Shaping a minibinder for a HicB family antitoxin

A binder for this site must cover exposed aromatic and aliphatic side chains while accommodating the acidic groups around them, which are costly to bury without a partner. The target is a type II toxin-antitoxin system HicB family antitoxin from Fructilactobacillus, and the binder is a helical protein of 90 residues. All structures and binding effects described here are computed, not measured.

Target sequence: MAEKILVYPVILKQEAHDVFVTIPDIDGGYTQGDNVEDAIRMAQDAMGNLLEDVDGKDYPQASNPNDLKLQDDENLVYVAINIDDFKRRYSKTVRTNVTIPKALKEKAKQEHINLSRVLTDALYEVMR

Starting binder: MEEEEGLSEEERERRRREREEEERRERRWENFLINARRYLRRGIRREGLDEEEARRLLEEARERIDEPVKDVAQEFFRRVAEIKRRARRR

Here is the predicted structure of the unmutated complex.
């Protein structure tokens, strides 16, 4: 059974002390790494986090690298992610009720924060 | 309401494209904030990033919602990196 591997061009901009990451085909696909290796890992994390809720036909089409304009301090690399493997970490979700301070809930709603995603990420952080 | 009736097919398509672009812009902001929060948590836990300063940077970024997300994101990450470098020198 074949798993879905997504591959996107990623632009790495070398700065004085770190690497800025742009994933042009993914809305909000910006992050940073301490070096090229870390930047590639951060790009994979961003791809997974931003594509986990996308249906299989709605994944963004990868740009042709020849259509991307690179500056002198930029390099292009392909970054792959096994999106089915990433999604399985969230399989079999269940409904759970939590109680949080009213002011915090209202502020989170005003800021468009996805509470379920925040809770899931926090639990993974604590349990790792 | 009557302004949308009688519109040419080209004008209706233009308005649809505008709505779709605004939705993409909103998604770009939501996604940037998700990634930024995760990046800050890593810095606080692993690299001695000051929590109050990190909160301030995130709030400042949110106040710039009417600017291009890429520009806000690049400045945000640059400032976080500067703060981390100062923490390392102490």
């Amino acid at each position: 059974m074949a798993e879905k591997i997504l591959v996107y061009p990623v632009i790495l901009k070398q700065e004085a002390h770190d690497v800025f990451v742009t994933i042009p085909d993914i809305d909000g696909g910006y992050t940073q790494g301490d070096n090229v290796e870390d930047a590639i890992r951060m790009a994979q994390d961003a791809m997974g986090n931003l594509l986990e809720d996308v249906d299989g036909k709605d994944y963004p089409q990868a740009s042709n690298p020849n259509d991307l304009k690179l500056q002198d301090d930029e390099n292009l690399v392909y970054v792959a992610i096994n999106i089915d493997d990433f999604k399985r970490r969230y399989s079999k979700t269940v409904r759970t009720n939590v109680t949080i301070p009213k002011a915090l809930k209202e502020k989170a709603k005003q800021e468009h924060i996805n509470l379920s995603r925040v809770l899931t990420d926090a639990l993974y952080e604590v349990m790792r | 309401m009557e302004e949308e009736e009688g519109l040419s097919e080209e004008e209706r398509e233009r308005r649809r494209r505008e709505r779709e672009e605004e939705e993409r812009r909103e998604r770009r902001w939501e996604n940037f904030l998700i990634n930024a929060r995760r990046y800050l948590r890593r810095g606080i836990r692993r690299e001695g990033l000051d929590e109050e300063e990190a909160r301030r940077l995130l709030e400042e970024a949110r106040e710039r919602i009417d600017e291009p997300v890429k520009d806000v994101a690049q400045e945000f990450f640059r400032r976080v990196a500067e703060i981390k470098r100062r923490a390392r020198r102490r």

Mutations always refer to the binder. Each variant is built on the current lead, the best design so far, and compared with it.

1. Q: Is the A81G variant predicted to strengthen or weaken binding? A: Predicted to strengthen it greatly, so it becomes the current lead. In helix 3, alanine and glycine alike only graze target D18 and Q32. Removing the methyl group may let the helix settle more comfortably, though the contacts themselves do not explain so large a gain.

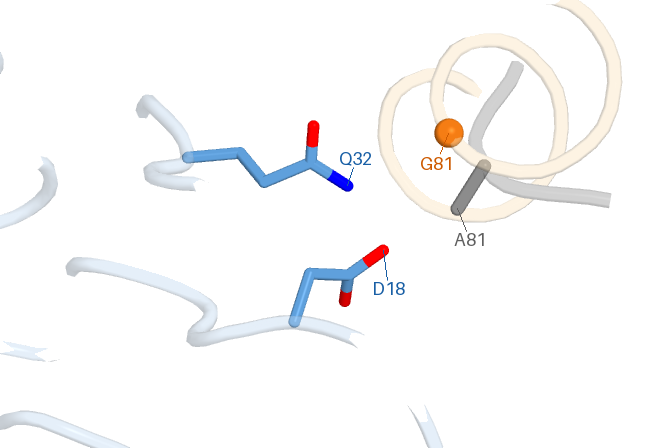
A81G beside target D18 and Q32, with the old side chain gray, the new one orange and target residues blue. The close-ups each come from a single predicted structure, whose polar contacts are dashed; some don't hold up in repeat predictions, and the text doesn't count them.

2. Q: After N31T, how well does this binder bind? A: Probably less well than before. In helix 1, threonine keeps asparagine's hydrogen bond to the backbone of target D27 and its contacts with target G28 and L50. Nearby, binder R27 loses its salt bridge to target D27, so the branched side chain may subtly disturb its neighbours.

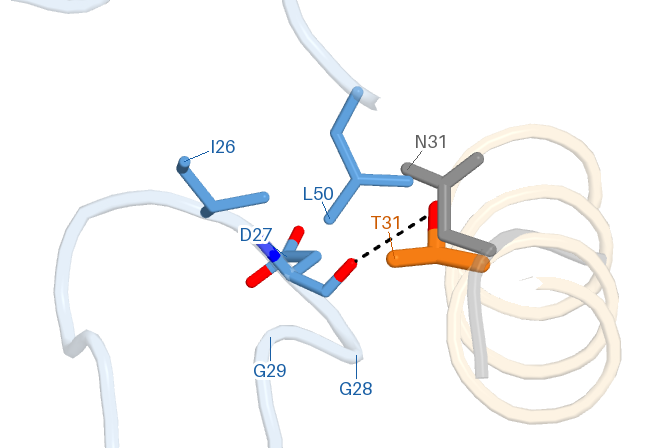
N31T with target D27, G28 and L50.

3. Q: Where does R28L+R46K+E47R+R85K stand relative to the current lead? A: Far behind in predicted binding. Binder R47 turns a repulsion from target D34 into a salt bridge, but binder R88 loses its own bridge to that residue. Binder K85 stays against target H17 without arginine's bridge to D18, and binder K46 approaches the like charge of target R128. Position 28 still touches target D27. No single mutation can be blamed.

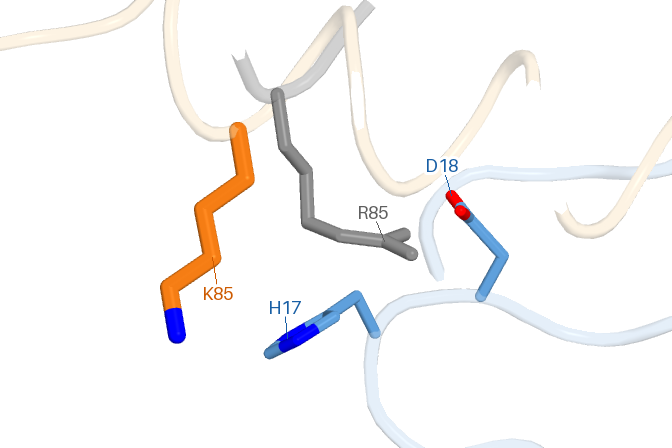
R85K with target H17 and D18.

4. Q: Is binding gained or reduced with R28H+N31D+F77L+G81N? A: Reduced, in the prediction. Binder H28 adds hydrogen bonds to target G28 and Y30, binder N81 adds one to target D18, and binder L77 keeps phenylalanine's contacts. However, binder D31 gives up the backbone hydrogen bond and sets a negative charge beside target D27, a plausible cost.

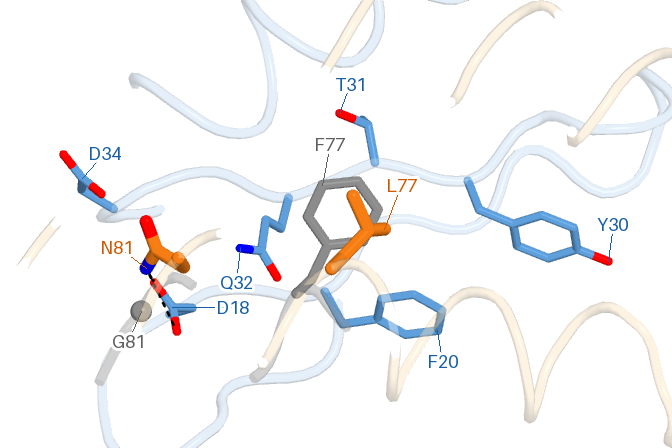
F77L and G81N with target D18, F20, Y30 and Q32.

5. Q: Is N35R+A73L predicted to strengthen or weaken binding? A: Predicted to weaken it greatly. Binder residue 35 trades its hydrogen bond with target N49 for bonds to the backbone of target G28 and Y30, while binder L73 meets Y30 as alanine did. The binder shifts, and its R27 and N31 let go of target D27. Either larger side chain could be forcing the move.

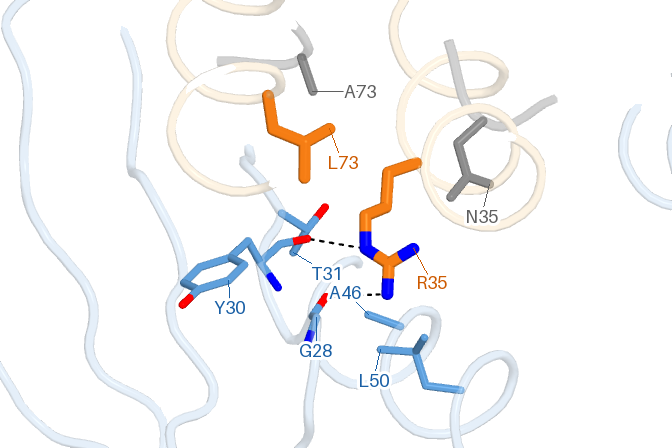
N35R and A73L with target G28, Y30 and L50, the old binder overlaid on the new pose.

6. Q: After I34Y+V80F, how well does this binder bind? A: Probably better than before, and both mutations are carried forward. Binder I34 rested against target L50, whereas tyrosine only skims N49 and L50. Binder F80 just reaches target Q32, where valine had no lasting contact. Binder Y39 gains a hydrogen bond to target T31, so the benefit may be indirect.

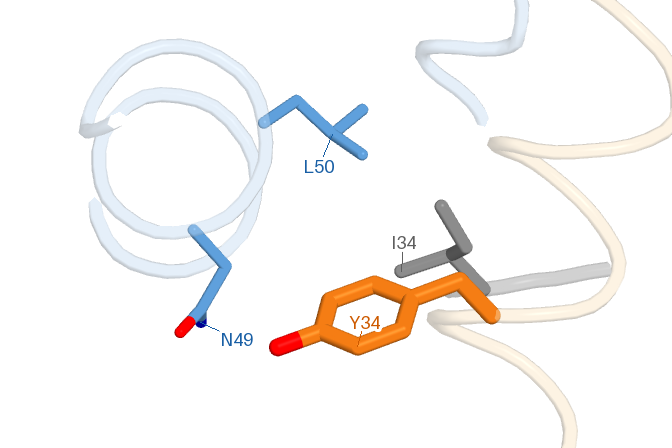
I34Y with target N49 and L50.

7. Q: Where does F32H+R45K+Q74Y+R85S stand against the current lead? A: Far behind, by prediction. Binder positions 32 and 45 have little contact before or after. Binder Y74 keeps a hydrogen bond to target E15 and contact with F20, but leaves K13. Binder S85 is too short to reach target H17 or D18, and losing both is a likely contributor.

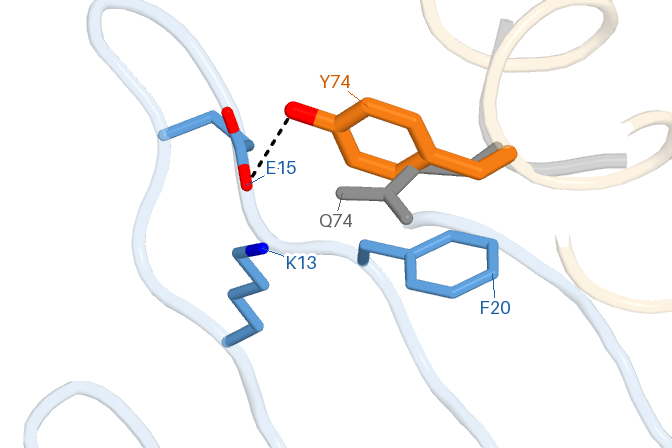
Q74Y with target K13, E15 and F20.

8. Q: Is binding gained or reduced with R28G+R38L+I65R+Q74R? A: A gain is predicted, and this variant becomes the current lead. Binder residue 38 exchanges a salt bridge with target D45 for packing against target R128. Binder R74 forms a salt bridge with target E15 in place of a hydrogen bond, although it lies near the positive K13. Binder G28 retains only a faint touch on target D27, and loop position 65 stays off the interface. The credit belongs to the set.

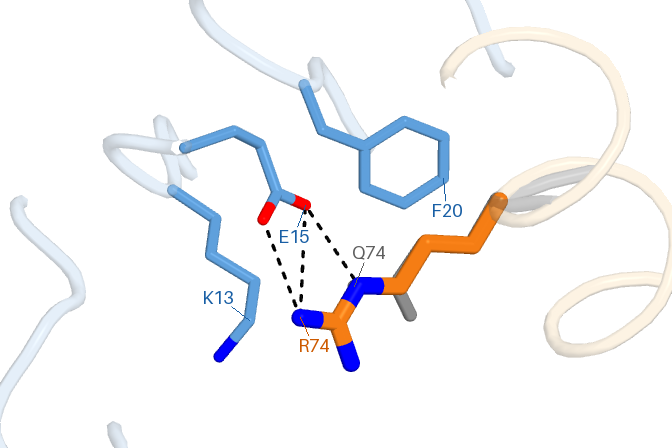
Q74R with target K13, E15 and F20.

9. Q: Is F32Y+L38A predicted to strengthen or weaken binding? A: Predicted to weaken it. Binder residue 32 only brushes target G28 with either ring. Binder A38 loses leucine's contact with target R128, and farther off, binder F77 loses touch with target F20. The smaller nonpolar surface at 38 is a reasonable suspect, though it is not tested alone.

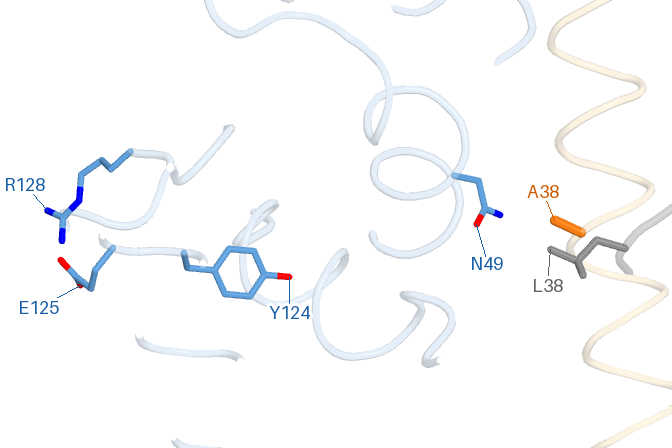
L38A with target N49 and R128.

10. Q: After F32L+K70N, how well does this binder bind? A: Probably about as well as before, so the current lead stays. Binder L32 remains marginal, and binder N70 keeps lysine's contact with target Y30 while losing F20. Neither the ring at 32 nor the long chain at 70 appears essential.

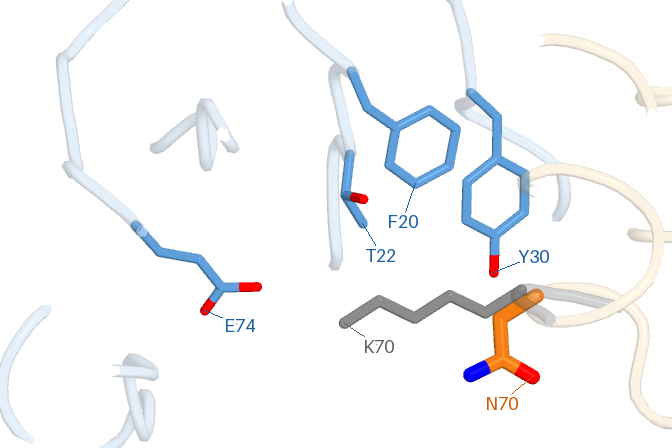
K70N with target F20 and Y30.

11. Q: Where does Y34F+K70E+R74E+F77Y stand relative to the current lead? A: About level in predicted binding. Binder F34 loses the hydrogen bond that tyrosine makes to target R128 in the current lead, and binder E70 touches target Y30 but no longer F20. Binder Y77 covers the same patch as phenylalanine. Binder E74 bridges to target K13 and faces repulsion from E15, the reverse of arginine's situation, which may explain why either charge fits.

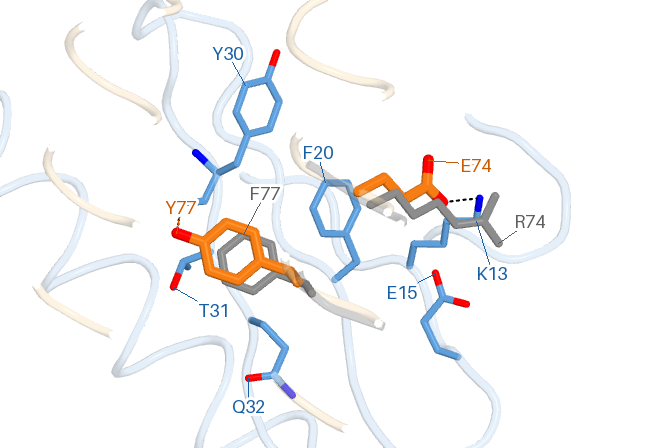
F77Y and R74E with target K13, E15, F20 and Y30.

12. Q: Is binding gained or reduced with R24K+Y34F+R46E+K70E? A: Neither; the prediction is essentially unchanged. Binder K24 adds a salt bridge to target D27, while binder F34 and E70 shed the same contacts as in the previous variant. Binder E46 abandons arginine's hydrogen bonds to the backbone of target M127 and R128. These bonds to the chain's end seem dispensable, unless the other changes compensate.

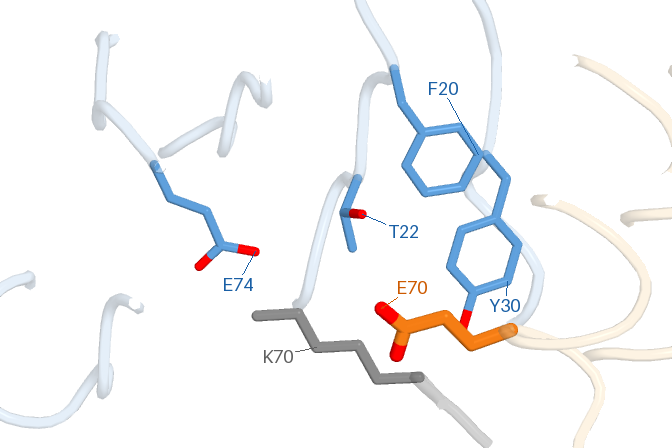
K70E with target F20 and Y30.

13. Q: Is Y39L predicted to strengthen or weaken binding? A: Neither; predicted binding stays about the same. Leucine loses tyrosine's hydrogen bond and packing with target T31 but still lies against target M42. Nonpolar contact with the methionine may be enough, although new contacts elsewhere, including some with target R117, could offset a loss.

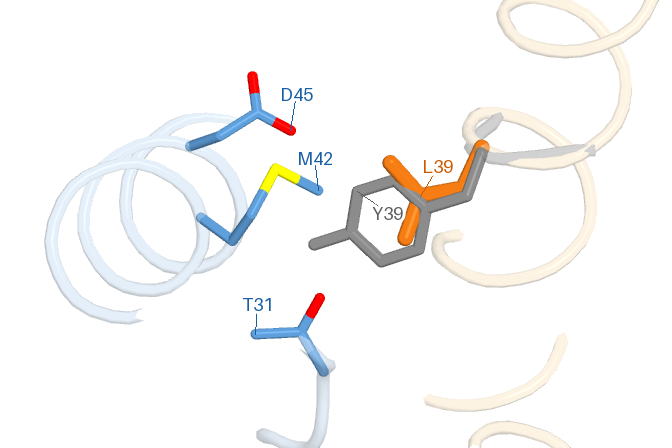
Y39L with target T31 and M42, the old binder overlaid on the new pose.

14. Q: After F32L+Y39K+R46I+A73Y, how well does this binder bind? A: Probably far less well than before. Binder L32 and I46 make no lasting contact, and binder K39 leaves target T31 and scarcely reaches M42. Binder Y73 adds a hydrogen bond to the backbone of target Y30, but the binder shifts and its F77 loses Y30. Since changes at 32 and 46 were tolerated earlier, charge at 39 or bulk at 73 is the likelier cause.

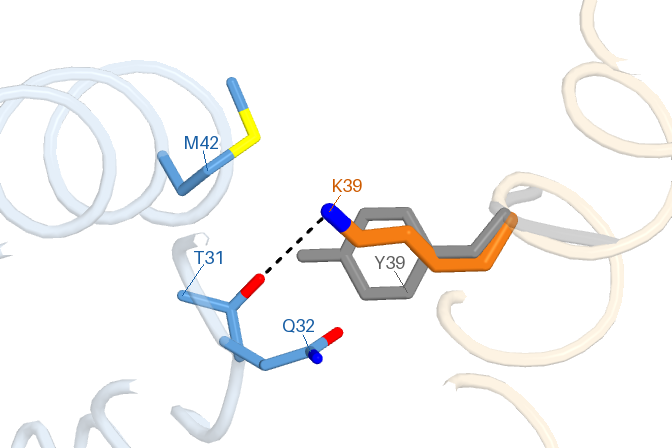
Y39K with target T31, Q32 and M42, the old binder overlaid on the new pose.

15. Q: Where does G81L+R88H stand against the current lead? A: Behind it in predicted binding. Binder L81 presses against target D18, which glycine hardly reached, and binder H88 loses arginine's salt bridge to target D34. Binder K84 also parts from target Q32 and D34. Crowding at 81, the lost charge at 88, or both may loosen this end of helix 3.

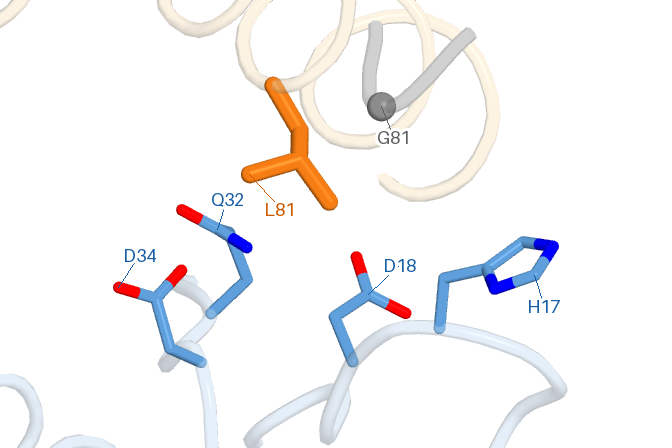
G81L with target D18, Q32 and D34.

16. Q: Is binding gained or reduced with R74Q? A: Neither, as modelled. Glutamine replaces the salt bridge to target E15 with a hydrogen bond, keeps contact with target F20 and escapes the repulsion from K13. This lone reversal suggests that Q74R contributed little to the gain in variant 8.

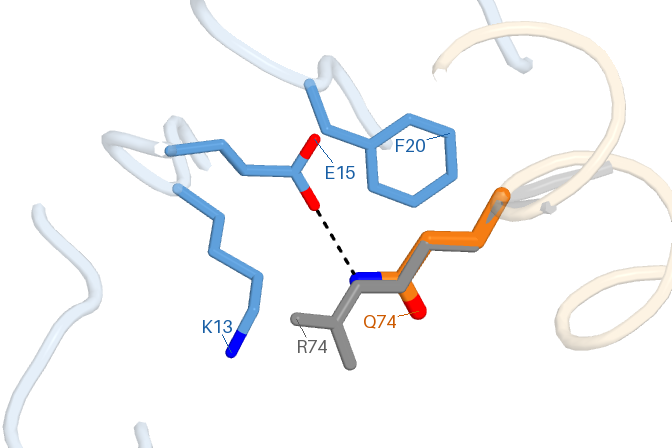
R74Q with target K13, E15 and F20.

17. Q: Is R24K predicted to strengthen or weaken binding? A: Neither; predicted binding holds steady. Lysine touches target D27 as arginine did and adds a salt bridge. At the edge of the interface, competition from water probably leaves such a pair worth little.

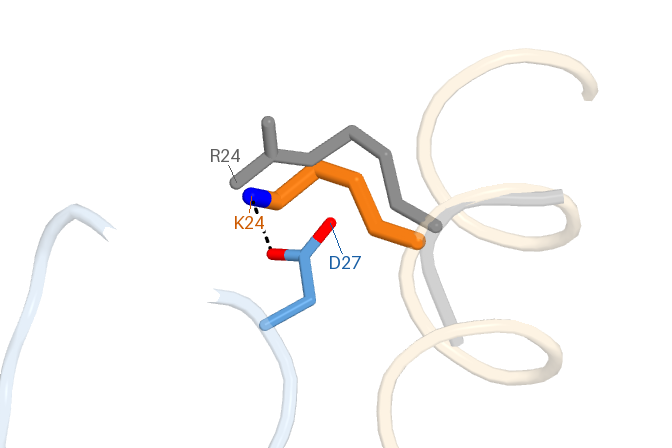
R24K with target D27.

18. Q: After R24A+N31L+Y34H+R74V, how well does this binder bind? A: Probably less well than before. Binder A24 loses target D27, and binder L31 touches D27 and L50 but cannot donate asparagine's hydrogen bond. Binder H34 loses the bond to target R128, while binder V74 keeps target F20 without K13 or E15. Several polar contacts go together, so their separate costs are unknown.

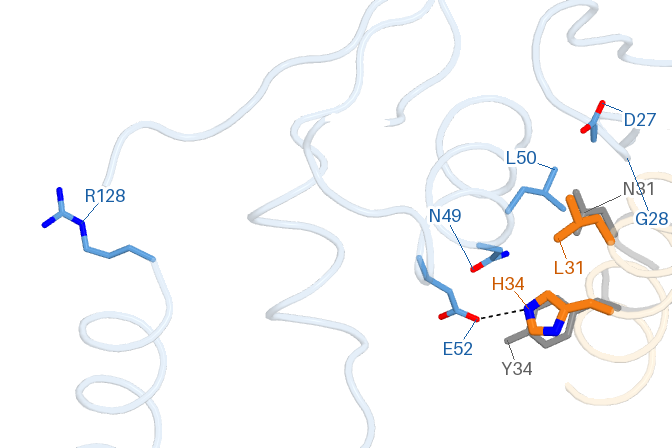
N31L and Y34H with target D27, L50 and R128.

The best design is variant 8, which carries R28G+I34Y+R38L+I65R+Q74R+V80F+A81G. Its modelled interface is confident, and it is predicted to bind far better than the start.

Final binder: MEEEEGLSEEERERRRREREEEERRERGWENFLYNARLYLRRGIRREGLDEEEARRLLEEARERRDEPVKDVAREFFRRFGEIKRRARRR

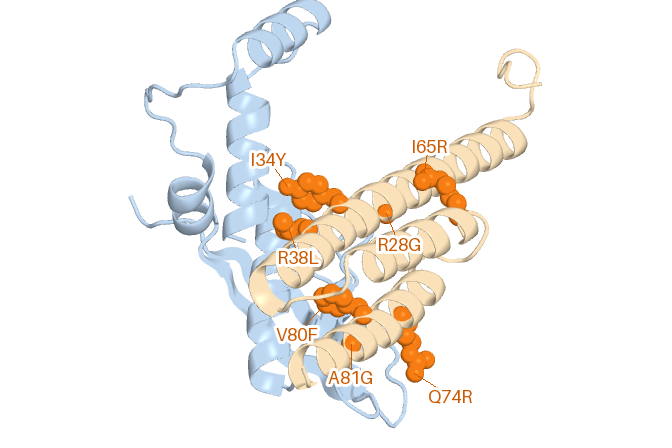
The final complex, with the target pale blue, the binder pale orange and side chains that differ from the start as orange spheres.

The predictions favor a binder whose helix 3 lies closely over target F20, Y30, T31 and Q32, with an aromatic residue at 77, alanine at 73 and glycine at 81. Beyond these, they favor keeping binder K84, R85 and R88 opposite target D18 and D34. On helix 1, they favor asparagine at 31 for the backbone of target D27, asparagine at 35 for target N49, leucine at 38 against target R128, and tyrosine or leucine at 39 against target M42. Binder position 34 accommodates tyrosine or phenylalanine, 70 accepts varied polar side chains, and 74 accepts arginine, glutamine or glutamate.

The predictions argue against replacing binder N31, adding bulk at 73 or 81, placing lysine at 39, or giving up arginine at 85 or 88. Most of these warnings rest on combined mutations, and only A81G and N31T shift predicted binding when tested alone. An extra salt bridge or hydrogen bond is, by itself, no sign of a better design.